User: A target arginine with a phenylalanine and an aspartate close beside it: what can a small binder do with a corner like that? The target is a SigE family RNA polymerase sigma factor from Actinomycetota, and the binder is a 65-residue minibinder.
Target sequence: MGATLLAIPGNGRALICTLEPLVKSSEQEFDQFFLANYDDVVNALTLITGDRDRATDAAQEAFVKAYAKWSKICSYDLPSAWVRRIAINISRDSHRSERRRRRRELPHRESDAVSPAEQIVGDDAARRLLGGLPPRQREVATLFYVDDRGVADIAAILGLSEGTVKSHLADARDGMRASFDRDGAER
Starting design: SREAEIEEVLSQLSPEEVAEFREQYSQMVRRNGYGEEEEYDEDDIDFLLDDYLISAIFFIWKNNQ

The two are predicted to dock like this:
């Protein structure tokens, strides 16, 4: 009995999937990885940094690096954590370089360096909730609530223990709860 | 009350968006294990309500991006 072709109703791709699903090209795997992760990374970095243009630039650079190294990182335990770690590192480096350049260009006694939290634009509730948090709590809360990363993933992304991540989440929740109470009182 | 704040936030969404949010929240809870407990006391319920409201606010933000 030779190969028997079973036609499954639909768009006709079931036959091809039966013969091809055991092998995917490396480029197809990267494309799927990119599509599954890119928007989430941009959204997370936007809230972490307060600057969507910088977030987009950092995300793009991280995925260019992931593409260049895809043969290695596709076999890592957590490729999605790797690219997020790289993107966050790029955004941190970009922020430090911009602060240093602005400081060298400013008069003596200059102190208007702006934290990422102070650069969050708009009045929406999401930006206010995160803007009131210390930087590491903001990163952890954003990765958890916006990027839908679990505690183990966040620990790998940020280089923290899981216990530290859980502690930051608890503290972040307390801070966001306090923000709700202030907003309610003002209405 | 926290429940009233949740209802106010969710009222900004269409019924289809509310259903999508509830499914996404259920998946997040399952992945992180804290929704697998068989019994909840009042402190657990307060935690879950805060968590739900926070999640709803970010869901709305993401949908506007």
């Amino acid at each position: 009995m030779g190969a028997t072709l079973l036609a499954i109703p639909g768009n006709g791709r079931a036959l091809i999937c039966t013969l091809e699903p055991l092998v995917k090209s490396s480029e197809q795997e990267f494309d799927q990885f990119f599509l599954a992760n890119y928007d989430d990374v941009v959204n997370a970095l936007t809230l972490i940094t307060g600057d969507r243009d910088r977030a987009t630039d950092a995300a793009q650079e991280a995925f260019v690096k992931a593409y260049a190294k895809w043969s290695k990182i596709c076999s890592y335990d957590l490729p999605s954590a790797w690219v997020r770690r790289i993107a966050i590192n790029i955004s941190r480096d970009s922020h430090r370089s911009e602060r240093r350049r602005r400081r060298r260009e400013l008069p003596h006694r200059e102190s208007d360096a702006v934290s990422p939290a102070e650069q969050i634009v708009g009045d929406d509730a999401a930006r206010r909730l995160l803007g009131g948090l210390p930087p590491r709590q903001r990163e952890v809360a954003t990765l958890f609530y916006v990027d839908d990363r679990g505690v183990a993933d966040i620990a790998a992304i940020l280089g923290l223990s899981e216990g530290t991540v859980k502690s930051h989440l608890a503290d972040a929740r307390d801070g966001m709860r306090a923000s709700f109470d202030r907003d309610g009182a003002e209405r | 009350s926290r429940e009233a704040e949740i209802e106010e936030v969710l009222s900004q969404l269409s019924p289809e968006e509310v259903a999508e949010f509830r499914e996404q929240y259920s998946q997040m809870v399952r992945r992180n294990g804290y929704g697998e407990e068989e019994e909840y006391d009042e402190d657990d319920i307060d935690f879950l309500l805060d968590d739900y409201l926070i999640s709803a606010i970010f869901f709305i933000w993401k949908n506007n991006q």

Expert: That corner is R177, F180 and D181 of the target, and it offers both charge and a greasy ring. In the starting design, binder D50 salt-bridges R177, R2 pairs with D181, and L53 and I54 cover F180. Further along binder helix 3, I57, F58 and W61 lie over a mostly nonpolar groove, while helix 2 reaches target F144 and D148. The poses and rankings discussed here all come from a structure prediction model, not from experiments, so real binding is unknown.

User: Start with D50Y/F47Q on helix 3. What do those two positions do beforehand?

Expert: D50 salt-bridges target R177, and F47 lies against target R173. The design ranks level with the starting one, which stays the incumbent. Y50 still covers R177 and adds an H-bond to D181, while Q47 has only a faint touch on R177. Perhaps the new tyrosine contacts offset the lost charge pair and ring, though the paired swaps hide each one's share.

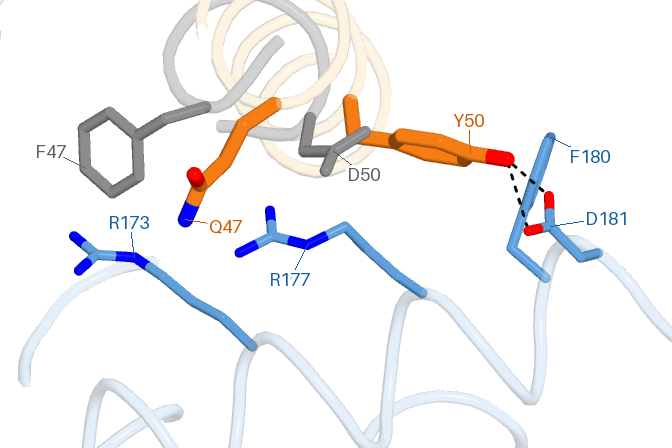
Close-up of D50Y and F47Q, with the old side chains in gray, the new ones in orange and target residues R173, R177, F180 and D181 in blue. Dashes in these pictures mark polar contacts in a single prediction; the text follows the consensus of the predictions, so the two can differ.

User: Next, E5L/L53F, again on the starting design. Both positions are near F180, aren't they?

Expert: Yes. E5 on helix 1 grazes target F180, and L53 on helix 3 packs against it. This design underperforms the incumbent in silico. L5 has no lasting contact, while F53 still covers F180. Losing a graze hardly accounts for the drop, so the contacts leave it largely unexplained.

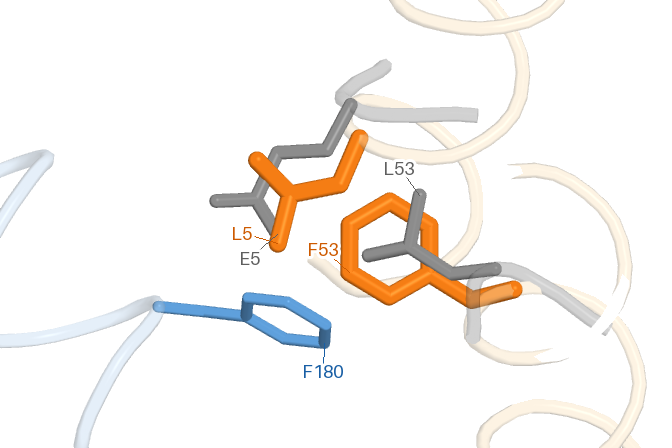
Close-up of L53F and E5L beside target residue F180.

User: What about D50F/I54L? That removes the acid facing R177.

Expert: It does, and the salt bridge goes with it. The other position, I54, touches target Y145, M176 and F180. This design outperforms the incumbent in silico and replaces it. F50 now spreads over M176, R177 and F180, L54 keeps Y145 and M176, and binder D46 picks up a salt bridge to R177. A likely reason is that an aromatic ring suits this largely nonpolar patch while D46 still answers the arginine's charge, but the two swaps aren't separated.

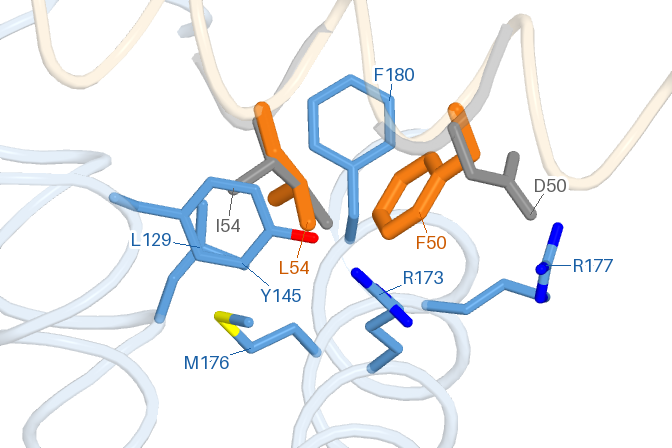
Close-up of I54L and D50F, with target residues L129, Y145, R173, M176, R177 and F180.

User: So the incumbent now carries F50 and L54. Try F50Y/N32Q, which adds just a hydroxyl at 50.

Expert: F50 covers M176, R177 and F180 of the target, and N32 on helix 2 rests on target F144. The design ranks lower than the incumbent. Q32 stays on F144. Y50 makes H-bonds to the backbone of M176 and R177 but no longer packs on M176 or F180. The extra polarity may suit this greasy patch less well, though N32Q could also contribute.

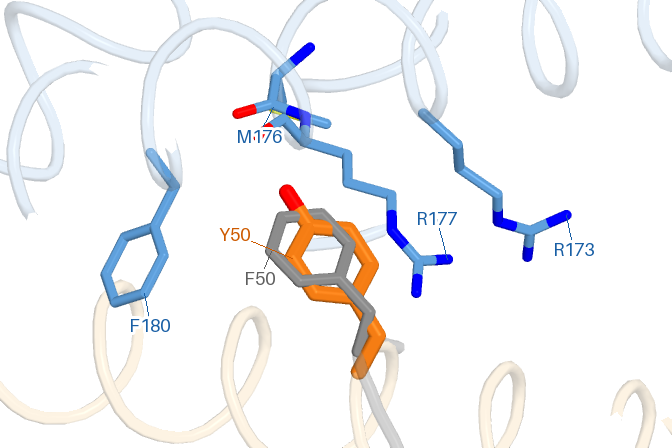
Close-up of F50Y, with target residues R173, M176, R177 and F180.

User: Now W61N/V9E/I60R. Which of those residues touch the target?

Expert: Only W61, near the end of helix 3. It packs among target N43, T46, L47, D123, A126 and V146; V9 and I60 have no lasting contact. The design ranks far lower than the incumbent. N61 keeps only A126, E9 and R60 gain nothing, and binder Q65 loses its H-bond to target R52. The small, polar asparagine probably can't fill the space the large indole covered.

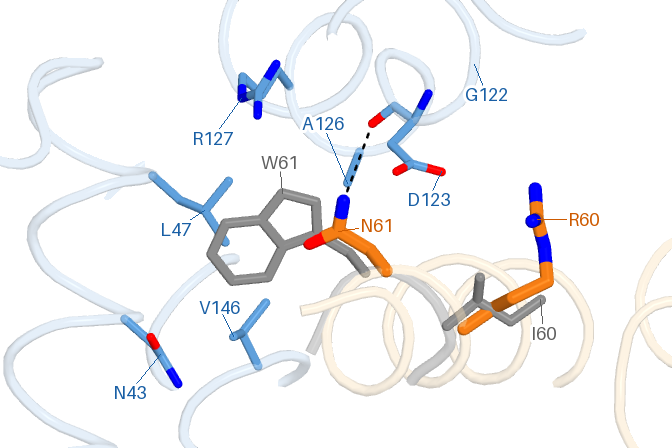
Close-up of W61N and I60R, with target residues N43, L47, G122, D123, A126, R127 and V146.

User: Then Y34F/F47L, which both sit near R173?

Expert: They do: Y34, in the loop before helix 3, H-bonds target R173, and F47 packs on it. The design ranks level with the incumbent, which stays. F34 has no lasting contact and L47 only skims R177. The model seems to put little weight on these contacts, although one swap could be masking the other.

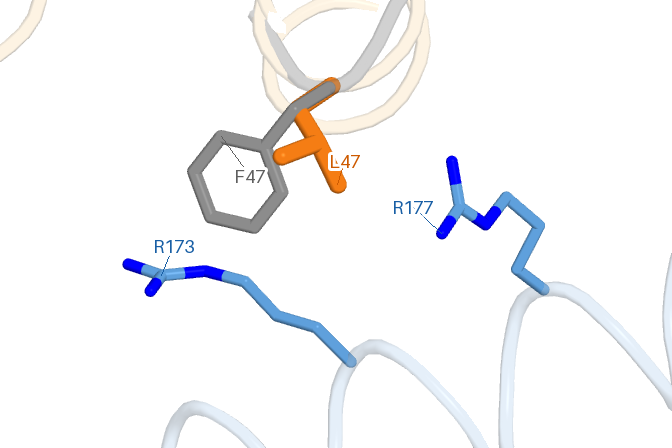
Close-up of F47L near target residues R173 and R177.

User: How about M28R/N32E/F58L, three swaps across two helices?

Expert: M28 and N32, on helix 2, both pack on target F144. F58, on helix 3, sits among target A126, L130, Y145, V146 and M176. The design outperforms the incumbent in silico and takes its place. R28 holds F144, adds Y145, H-bonds that residue's backbone and salt-bridges D148. E32 keeps F144, and L58 gives up only M176. Binder K62 also gains a salt bridge to target D40. The added charge pairing is a plausible cause, but no single swap can claim the gain.

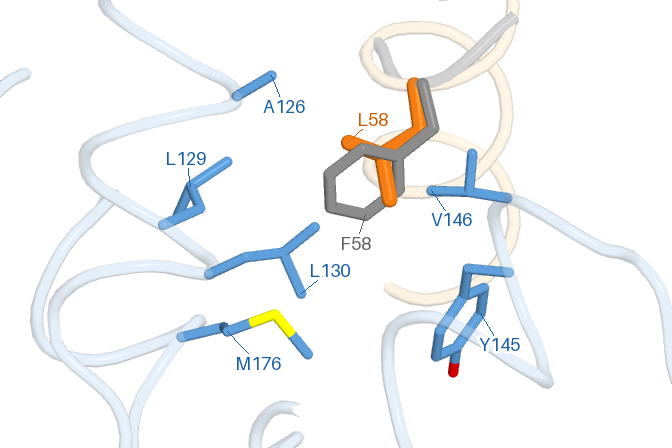
Close-up of F58L, with target residues A126, L129, L130, Y145, V146 and M176.

User: With R28, E32 and L58 now in the incumbent, what does Y34P/F50L/W61Q do?

Expert: Y34 H-bonds target R173, F50 covers M176, R177 and F180, and W61 fills its groove and H-bonds D123. The design ranks far lower than the incumbent. P34 touches nothing steadily, L50 keeps only R177, and Q61 keeps L47, D123 and A126. The D46 salt bridge to R177 disappears too, while E32 gains an H-bond to the backbone of target V151. Losing two aromatic side chains from nonpolar surface is the likeliest common thread.

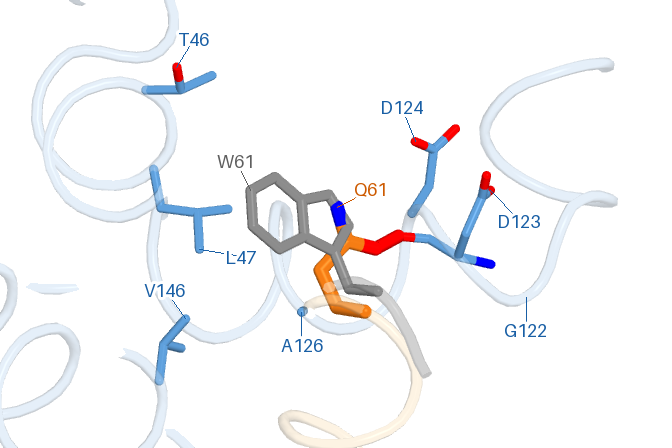
Close-up of W61Q, with target residues T46, L47, G122, D123, D124, A126 and V146.

User: Take R28M/L54F: one swap restores the original methionine, the other enlarges a leucine.

Expert: R28 packs on target F144 and Y145, H-bonds the backbone of Y145 and salt-bridges D148; L54 packs on Y145 and M176. The design ranks far lower than the incumbent. M28 keeps only F144. F54 actually gains L129 and L130, yet R2 moves away from R177 and K62 loses D40. Methionine can't pair with D148's charge, which may be part of it, but L54F is an equally open suspect.

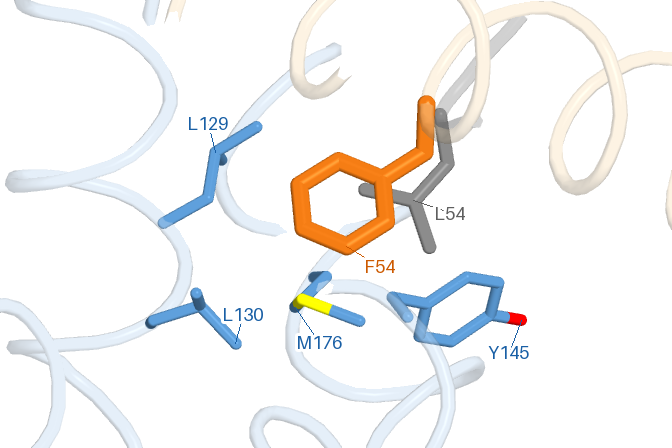
Close-up of L54F, with target residues L129, L130, Y145 and M176.

User: And K62F/Q65H, at the far end of the binder?

Expert: K62 salt-bridges target D40 and H-bonds the backbone of V146, while Q65 packs on N43 and H-bonds R52. The design ranks far lower than the incumbent. F62 lies against D40 and N43, and H65 shifts to D123. A phenyl ring has no charge to offer D40, a probable cost, with the loss of the R52 bond alongside it.

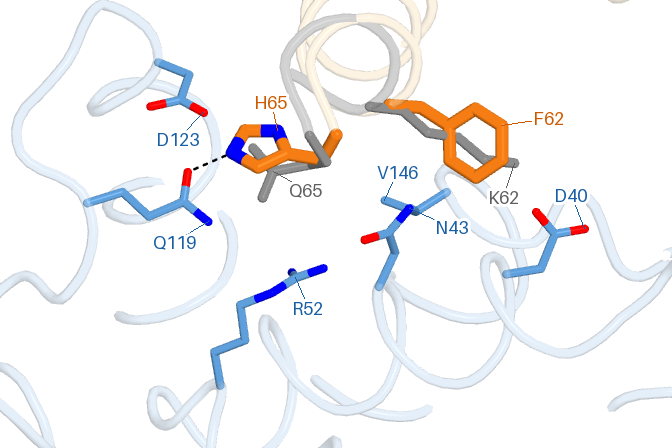
Close-up of K62F and Q65H, with target residues D40, N43, R52, Q119, D123 and V146.

User: What if an acid goes into the middle of helix 3, as in I57E/Q65N?

Expert: I57 packs on target L129 and F180; Q65 has the N43 and R52 contacts just described. This design underperforms the incumbent in silico. E57 merely grazes A125 and F180, and N65 grazes N43 without bonding R52. A charged side chain is probably a poor match for L129 and F180, though Q65N may add to the drop.

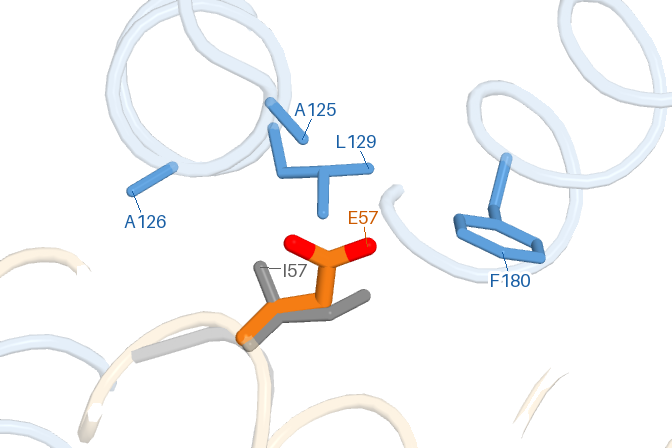
Close-up of I57E, with target residues A125, A126, L129 and F180.

User: F47W/E8D next. Does a bigger ring over R173 matter?

Expert: F47 packs on target R173, and E8 on helix 1 has no lasting contact. The design ranks level with the incumbent, which stays. W47 still covers R173, and D8 remains clear of the target. With the contacts essentially unchanged, a level ranking is unsurprising.

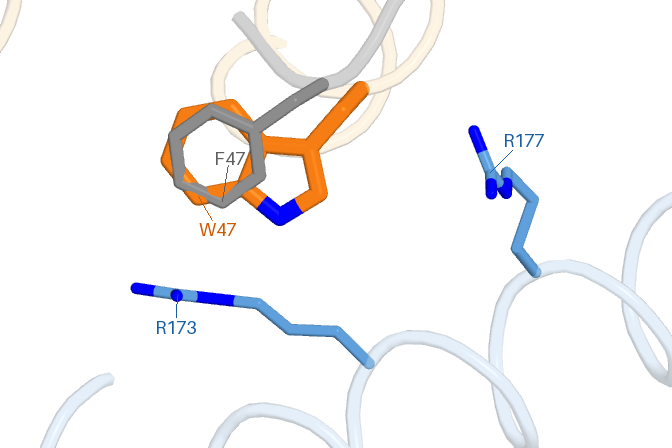
Close-up of F47W near target residues R173 and R177.

User: Now R31Y/K62M, which removes two positive charges.

Expert: R31 salt-bridges target D148, H-bonds its backbone and packs on G150. K62 holds D40 and the backbone of V146. The design ranks lower than the incumbent. Y31 finds no steady contact, and M62 packs on V146 but leaves D40 unpaired. Both lost charges faced target acids, which likely explains the drop, in unknown proportions.

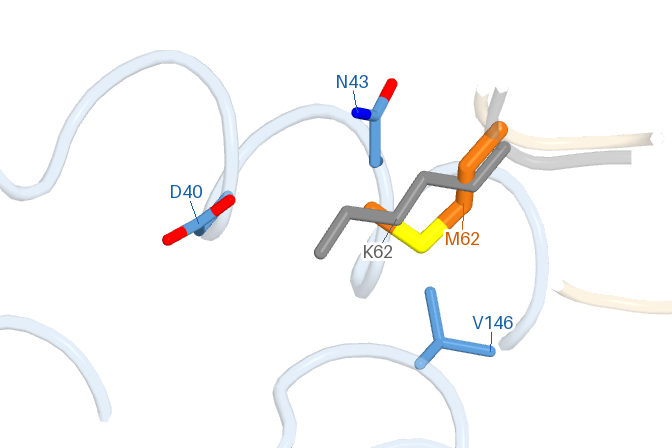
Close-up of K62M, with target residues D40, N43 and V146.

User: L54F appears again, this time with Q65F. What changes?

Expert: L54 packs on target Y145 and M176, and Q65 touches N43 and H-bonds R52. The design ranks far lower than the incumbent. F54 again reaches L129 and L130, but I57 loses both L129 and F180, and F65 holds nothing. The larger ring may be crowding out its neighbour, though Q65F clouds the reading.

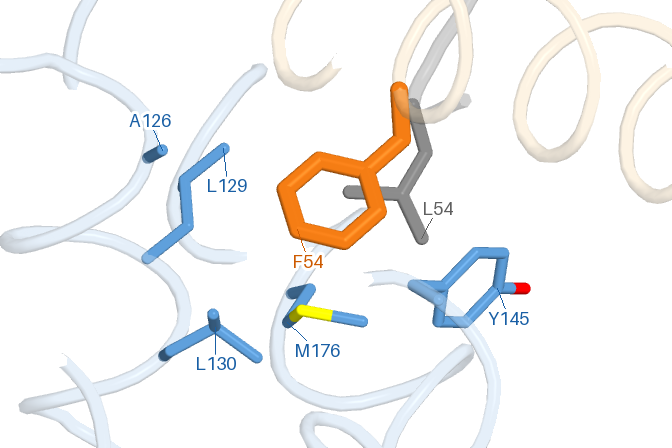
Close-up of L54F, with target residues A126, L129, L130, Y145 and M176.

User: And E32R/L53A?

Expert: E32 packs on target F144, and L53 on F180. This one underperforms the incumbent in silico. R32 keeps F144 but brings a positive charge near target R173, A53 is too small to hold F180, and I57 loses L129. Like charges and a lost greasy contact both fit the result; neither is isolated.

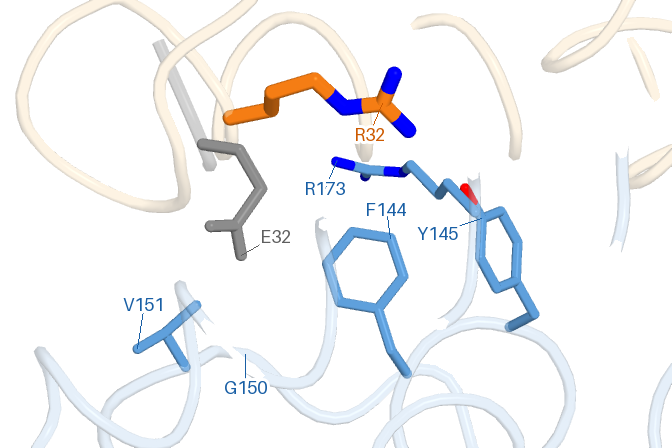
Close-up of E32R, with target residues F144, Y145, G150, V151 and R173.

User: Which design stands at the end, and how does it compare with the start?

Expert: The incumbent with M28R/N32E/D50F/I54L/F58L is the overall best. It ranks far higher than the starting design, and its predicted interface is a confident one.
Final design: SREAEIEEVLSQLSPEEVAEFREQYSQRVRREGYGEEEEYDEDDIDFLLFDYLLSAILFIWKNNQ

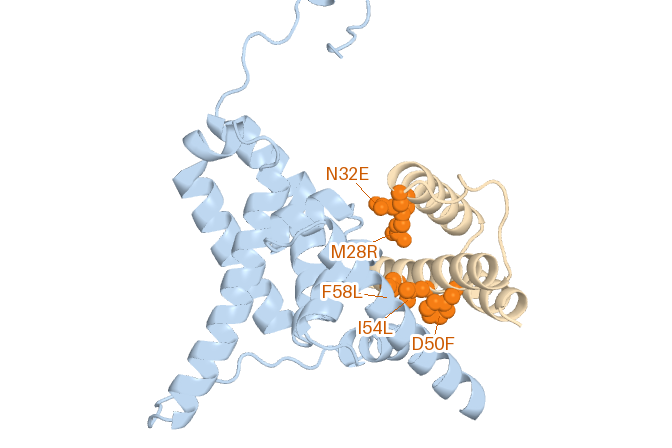
The whole final complex, with the target in pale blue, the binder in pale orange and the side chains that differ from the start as orange spheres.

User: So what does this target want from a binder?

Expert: The predictions favor a greasy helix 3 with charges around it. At 50, phenylalanine looks best: aspartate, tyrosine and leucine all appear in lower-ranked designs, and D46 can serve R177. At 61, keep tryptophan, since both designs with a polar replacement rank far lower. Position 57 favors a nonpolar side chain, and leucine serves at 53, 54 and 58. Be wary of phenylalanine at 54, present in two designs that fall far behind, each with another swap.

Around that core, the predictions favor positive charge facing target acids: R28 and R31 toward D148, K62 toward D40. At 65, glutamine is the safer choice, as histidine, asparagine and phenylalanine all lose the R52 bond, though never as lone swaps. At 32, glutamate sits in the best design, while arginine lands near R173. Position 47 looks forgiving: glutamine, leucine and tryptophan all rank level. Avoid polar or undersized residues in the groove and uncharged ones opposite D40 and D148. Most swaps came in company, so these are leanings rather than proofs.